A binder for this site on ribosomal protein L7Ae from Butyrivibrio faces a problem of mixed chemistry: a largely helical surface where leucines, alanines and a phenylalanine lie among lysines and acidic residues. It has to cover the nonpolar groups without leaving the charged ones stranded away from water. The partner here is a helical minibinder of 69 residues. All structures and binding outcomes below are computational estimates, and none has been measured.

Target sequence: MTKQEQGIYSFLGLCMKAGKVTSGETGTLQNIQSGKAKLVIVSLDASDNTRKEMLNKCKSYNVKVKVFGQKDLLGLSIGKSERSSLAITDQGLAKALIEKLQTIEQNGGETNVKD

Starting binder: SSFNPAEVALLNRGSLEEEVPQVAEMVAAMRRAGMSDREIERIFASDPELFRRYLYVLRRESEEEDEEQ

Predicted complex (target, then binder):
């Protein structure tokens, strides 16, 4: 796990301790629909059904969505069991996290993509 | 329920030396997002281990200002 990836999980833990994370499919979908979700994270290893549903709902409700991480590490970062998706409910924290994720994407040209 | 030291390190990041650059980047990202210093402080205050590192980042910024004389 890279230092940049560790930084994302650490930031998620900070967001959770601040009370700004909703986890679990039902809670995340509710917060997408209500407007409380400012950013949704979907794990790379989420099922096709979970990924499609989250992407479609985020598009419909104009909520930013990012694909990041493994569901076991996402859960661990917030002190819970595995989580295929999370919602960040604070606009400032969501924007800051998007910028951190964009930094990984810019450096991701060095990520080993076998395809 | 209980975590071994390695699991705790993952939840709370790596060593102090590795966490200071990560905290500085968090603060920079939060500032670019438009968060005030007071709001950033409240967020870090929710995590006592990170709050100490946040204070260290602020101290370094103060030292940099002194160097601009």
């Amino acid at each position: 796990m890279t230092k940049q990836e560790q930084g994302i999980y650490s930031f998620l833990g900070l967001c959770m301790k601040a009370g700004k994370v909703t986890s679990g499919e039902t809670g995340t979908l509710q917060n997408i629909q209500s407007g409380k979700a400012k950013l949704v994270i979907v794990s790379l290893d989420a099922s096709d059904n979970t990924r499609k549903e989250m992407l479609n709902k985020c598009k419909s409700y104009n909520v930013k969505v990012k694909v990041f991480g493994q569901k076991d590490l996402l859960g661990l970062s917030i002190g819970k069991s595995e989580r295929s998706s999370l919602a960040i409910t604070d606009q400032g924290l969501a924007k800051a996290l998007i910028e951190k994720l964009q930094t990984i994407e810019q450096n991701g040209g060095e990520t080993n993509v076998k395809d | 329920s209980s975590f071994n030291p390695a699991e705790v390190a993952l939840l709370n990041r790596g060593s102090l030396e590795e966490e200071v650059p990560q905290v500085a980047e968090m603060v920079a990202a939060m500032r670019r997002a438009g968060m005030s210093d007071r709001e950033i402080e409240r967020i870090f205050a929710s995590d006592p281990e990170l709050f100490r590192r946040y204070l260290y980042v602020l101290r370094r910024e103060s030292e940099e200002e002194d160097e601009e004389q």

The first candidate, A33Y, replaces an alanine in the binder's second helix that rests against target Lys95 and Ala96. Bearing this mutation, the binder is predicted to bind less strongly than the starting design. No reliable bound arrangement emerges, perhaps because a ring cannot fit where a methyl group sat.

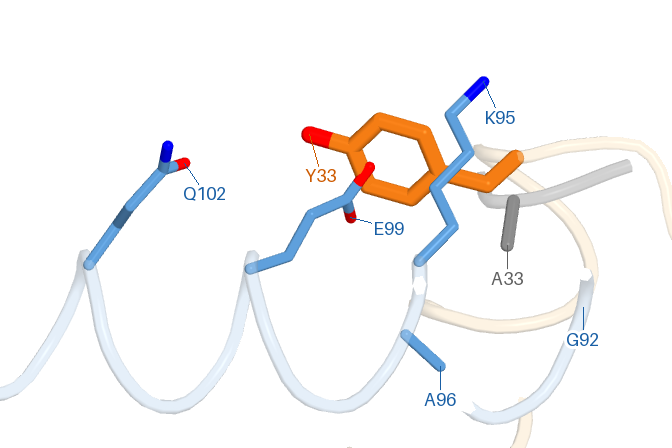
A33Y near target Lys95 and Ala96, with the old side chain gray, the new one orange and target residues blue. Here and below, any dashes link polar atoms that lie close in one sampled model; a bond that most other predictions lack is treated as absent in the text.

Next come G14K, A33V and L50R together. In the binder, loop residue Gly14 has no consistent contact, Ala33 meets target Lys95 and Ala96, and Leu50 in helix 4 covers target Leu14. Following these mutations, predicted binding is weaker than for the starting design. The placement is uncertain, and no single change can be blamed.

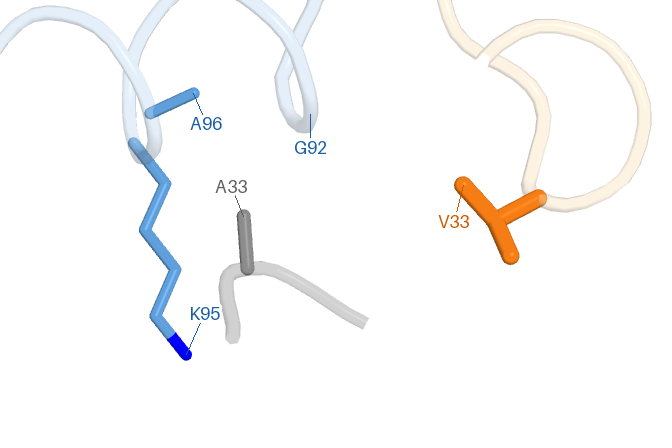
A33V near target Gly92, Lys95 and Ala96.

A29R alters a helix 2 alanine that only grazes target Ala96, Glu99 and Lys100. What it does is reduce predicted binding. The complex cannot be placed with confidence; arginine may be too bulky here, or repelled by Lys100.

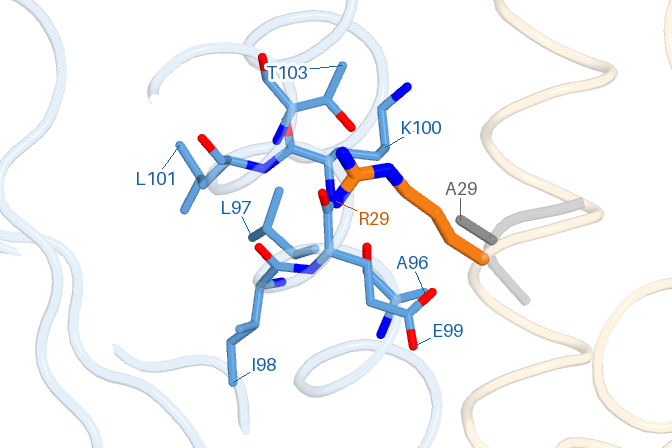
A29R near target Ala96, Glu99 and Lys100.

N12G in helix 1 and P21E in helix 2 change two binder residues with no lasting hold on the target. Against the starting design, this candidate wins on predicted affinity by a wide margin, and both mutations are kept. The binder repositions, yet neither new residue makes a steady contact. The contacts do not explain the gain, though altered backbone preferences might.

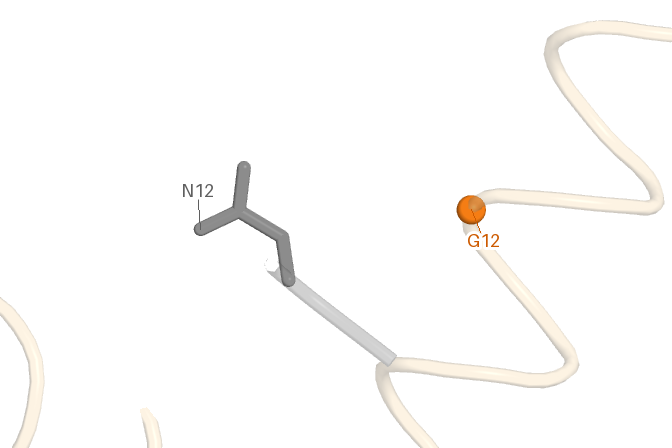
N12G, with no target residue close enough to draw.

Q22V and M30L both lie in helix 2, where Gln22 hydrogen-bonds to target Ser10 and Met30 lies against target Phe11 and Leu14. Swapped into the best design so far, they severely impair predicted binding. No trustworthy pose results. Valine cannot make that hydrogen bond and leucine reshapes a nonpolar contact, but their effects are not separated here.

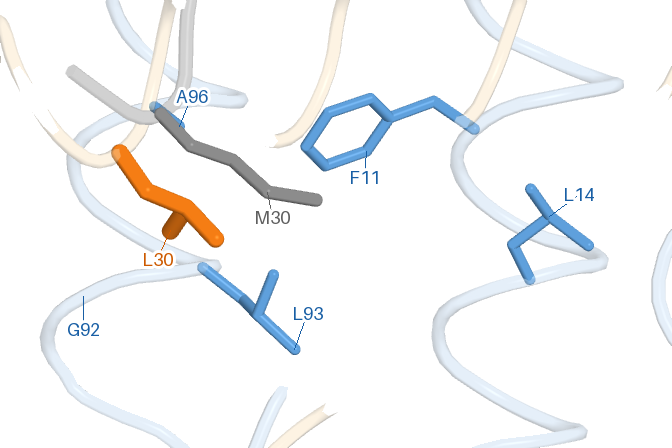
M30L near target Phe11, Leu14 and Leu93.

The next candidate is A29S, at an alanine now touching target Lys100. This binder is predicted to bind more strongly than the best design so far, and Ser29 is carried forward. The serine hydrogen-bonds to Lys100, and in the adjusted pose the binder's Ala33 backbone bonds to target Lys95. A hydroxyl probably suits this spot by giving the lysine a partner with little added bulk.

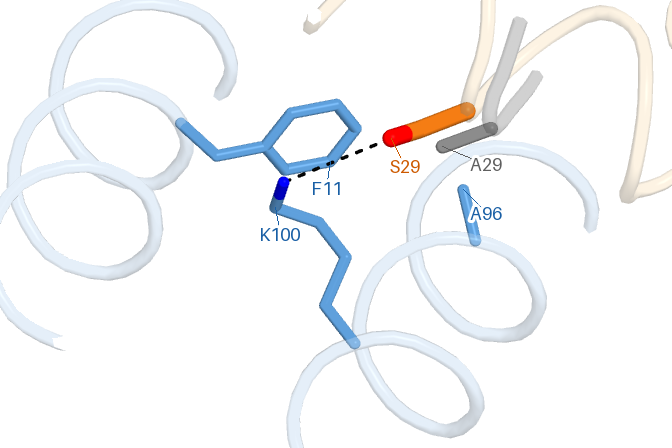
A29S near target Phe11, Ala96 and Lys100.

S29T changes that serine, the partner of target Lys100, while M35D replaces a loop methionine lying on target Gly92 and Leu93. Bearing both, the binder is expected to bind far less strongly, and its position is unresolved. A carboxylate against a leucine is a plausible cost, although threonine's extra methyl could also interfere.

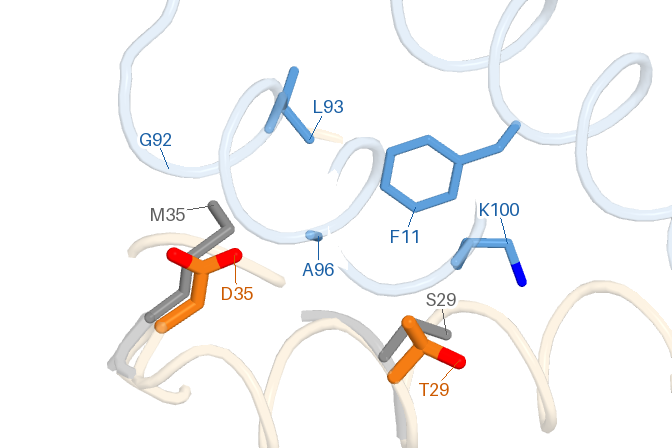
S29T and M35D near target Gly92, Leu93 and Lys100.

A6R lengthens a helix 1 alanine that just brushes target Leu76. Following this mutation, the target is predicted to be bound about as well as before, so it is not kept. Arg6 forms a salt bridge with target Asp72 and leans on Leu73, while binder Leu11 reaches target Gly13 and Lys17. An exposed ion pair may earn only enough to repay the water it displaces.

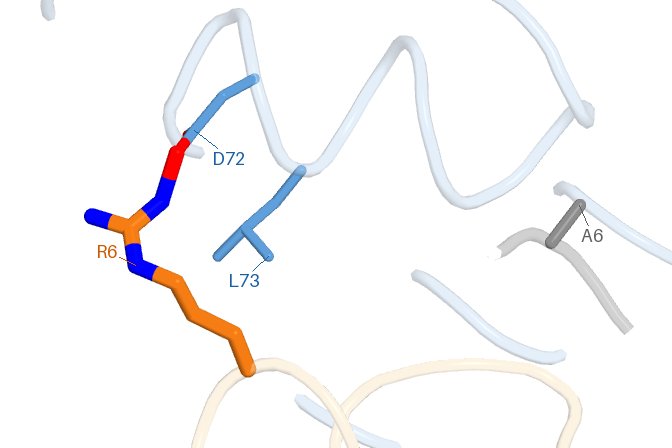
A6R near target Asp72 and Leu73.

L10S and D47W come as a pair. Leu10 in helix 1 sits on target Tyr9, Ser10 and Ser77, and loop residue Asp47 forms a salt bridge with target Lys17. What the pair does is lower predicted binding. In a shifted pose, Ser10 of the binder has no steady partner, and Trp47 spreads over target Gly13, Leu14 and Lys17. The ring apparently fails to make up for the lost leucine packing and charge pairing.

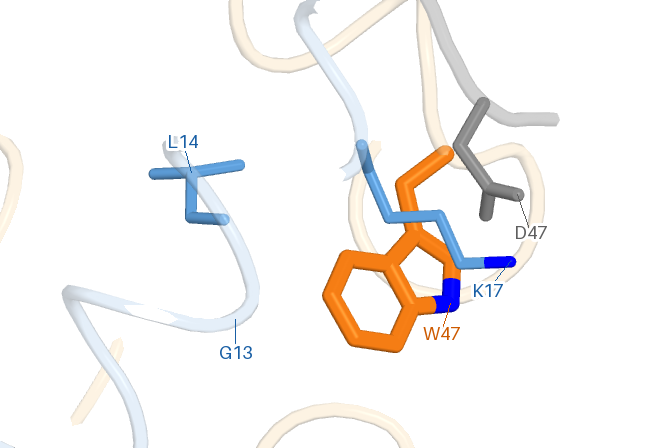
D47W near target Gly13, Leu14 and Lys17.

A33Y returns in the current background, where Ala33 touches target Lys95 and Ala96 and bonds to Lys95 through its backbone. Against the best design so far, it loses heavily on predicted affinity. Tyr33 moves to target Gln91, and the displaced binder gives up its Ser29 bond to Lys100 and its Met30 contact with Phe11. The ring seems to push helix 2 out of place.

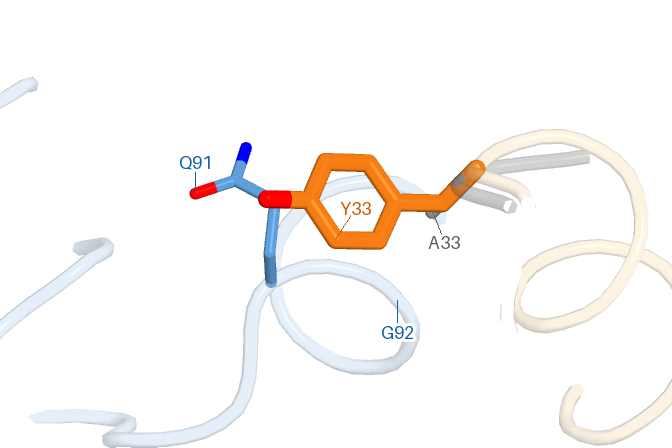
A33Y near target Gln91 and Gly92.

A33R puts a long, charged side chain at the same position beside target Lys95 and Ala96. Swapped in, it sharply impairs predicted binding, leaving no dependable pose. Flexibility evidently does not help, which suggests that the space is simply too tight.

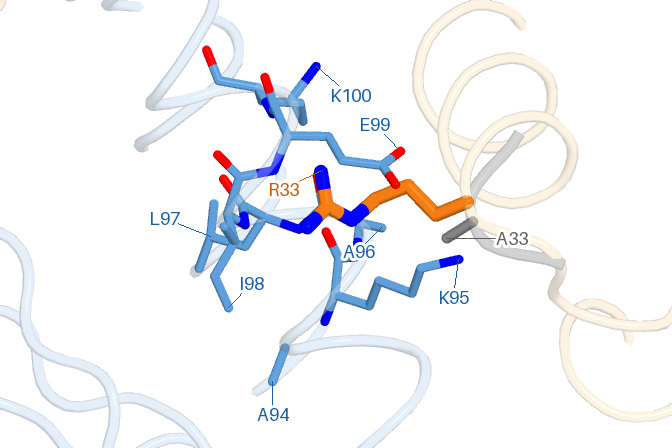
A33R near target Lys95, Ala96 and Glu99.

The next candidate combines F3R, P5E and Q22M. In helix 1, Phe3 has no regular contact and Pro5 touches target Leu76; in helix 2, Gln22 now only skims target Ser10. This binder is predicted to bind more strongly than the best design so far, and all three mutations are kept. Arg3 and Glu5 make no steady contacts, but Met22 settles on target Ser10. As the pose moves, binder Leu10 gains target Leu73 and Leu76, and binder Arg32 pairs with Glu99, although the Ala33 backbone bond goes. Better overall seating may be the reason, with no one mutation isolated.

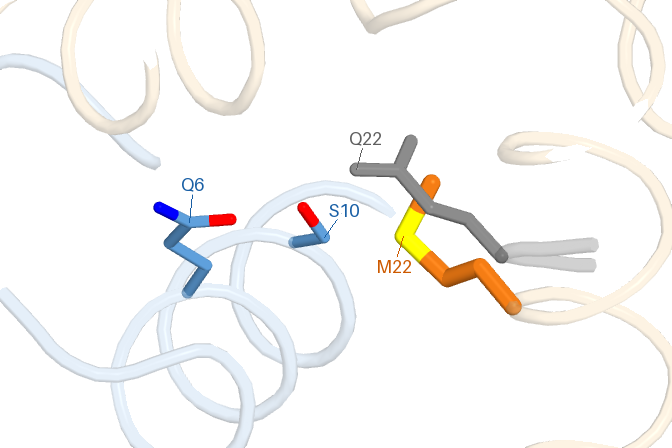
Q22M near target Gln6 and Ser10.

M30L and A33V act on neighboring turns of helix 2, where Met30 covers target Phe11 and Leu93 and Ala33 meets Lys95 and Ala96. Bearing both, the binder is predicted to bind much less strongly. Val33 adds target Glu99, but Leu30 loses Leu93, as does binder Met35. Two branched side chains may prevent close seating.

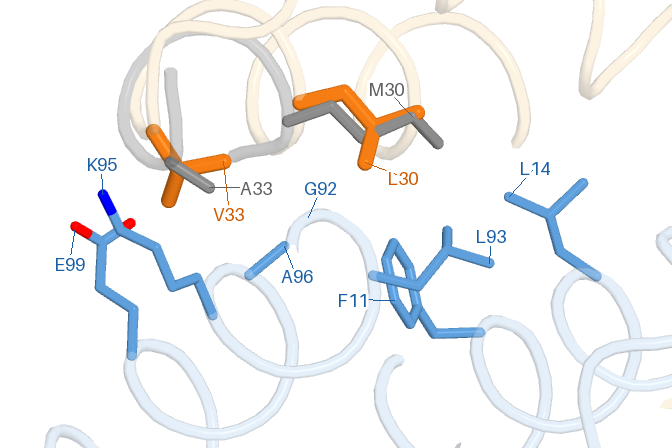
M30L and A33V near target Phe11, Leu93, Lys95 and Ala96.

The same two mutations are then joined by S46K, at a helix 3 serine touching target Lys17 and Ala18. Following all three, predicted binding is far worse than for the best design so far. Lys46 keeps only Ala18, possibly avoiding the like charge of Lys17. Leu30 reaches both Phe11 and Leu93 this time, so merely touching them is not enough.

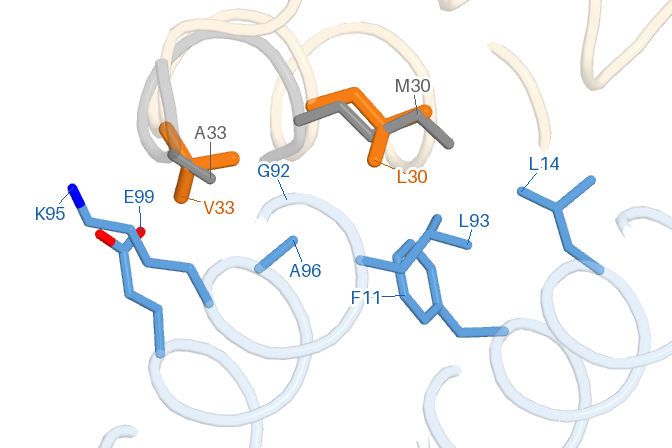
M30L and A33V near target Phe11, Leu93 and Ala96.

M30L is now tested alone, replacing the methionine on target Phe11 and Leu93. What it does is greatly reduce predicted binding. Leu30 holds only Phe11, and the binder shifts, pulling its Leu10 off target Leu73 and Leu76 and its Met22 off Ser10. Methionine's slender, flexible chain probably fits where a branched one cannot. This mutation could account for the losses in the earlier combinations containing it.

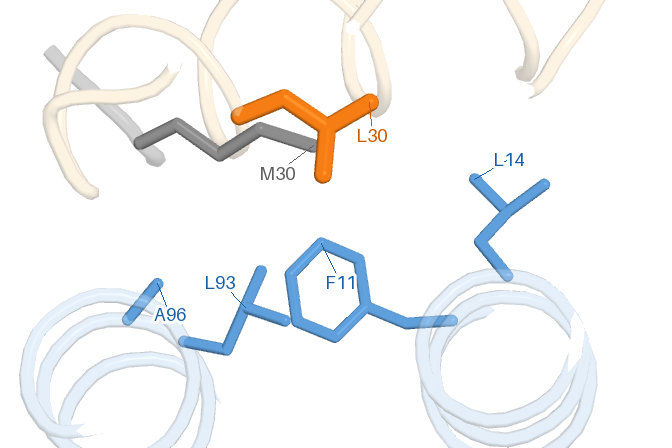
M30L near target Phe11, Leu14 and Leu93.

L11F enlarges a helix 1 leucine that scarcely reaches target Leu76, and M30E puts a charge in place of the methionine on Phe11 and Leu93. Against the best design so far, this candidate loses by a large margin on predicted affinity, with no credible pose. Burying glutamate among nonpolar groups is the likelier cause, though Phe11 of the binder is not tested alone.

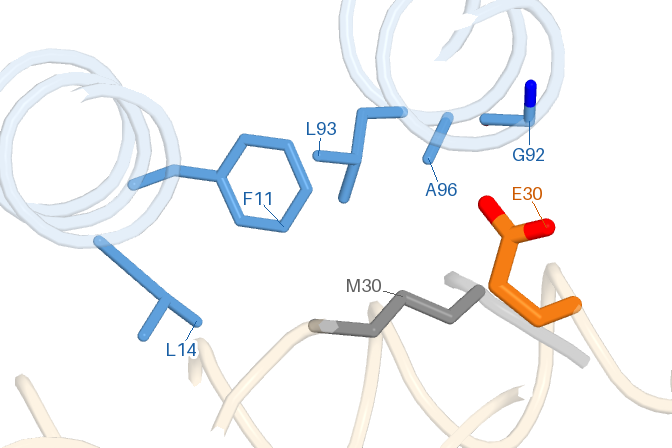
M30E near target Phe11, Leu14 and Leu93.

The best design overall carries F3R, P5E, N12G, P21E, Q22M and A29S. It is predicted to bind far better than the start, with a confidently modelled interface.

Final binder: SSRNEAEVALLGRGSLEEEVEMVAEMVASMRRAGMSDREIERIFASDPELFRRYLYVLRRESEEEDEEQ

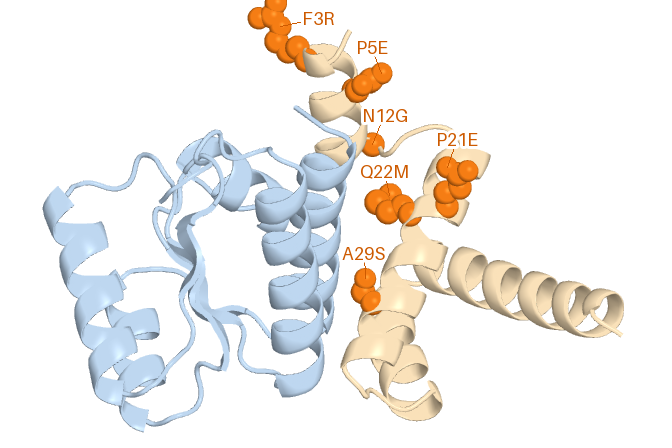
The final complex, with the target pale blue, the binder pale orange and the mutated side chains as orange spheres.

The predictions favor a nonpolar center with polar partners around it. Binder Met26, Met30, Met35, Ile43 and Phe44 cover target Phe11, Leu14 and Leu93, while Leu10 reaches Leu73 and Leu76 and Met22 rests on Ser10. At the rim, binder Ser29 hydrogen-bonds to Lys100, Arg32 pairs with Glu99, and Asp47 pairs with Lys17. The clearest preferences are methionine at position 30, alanine at 33 and a small hydroxyl at 29. The models argue against bulk at 29 or 33, leucine at 30 and, less directly, acidic side chains at 30 or 35. An extra salt bridge at the edge need not raise predicted affinity, while mutations that make no contact themselves can.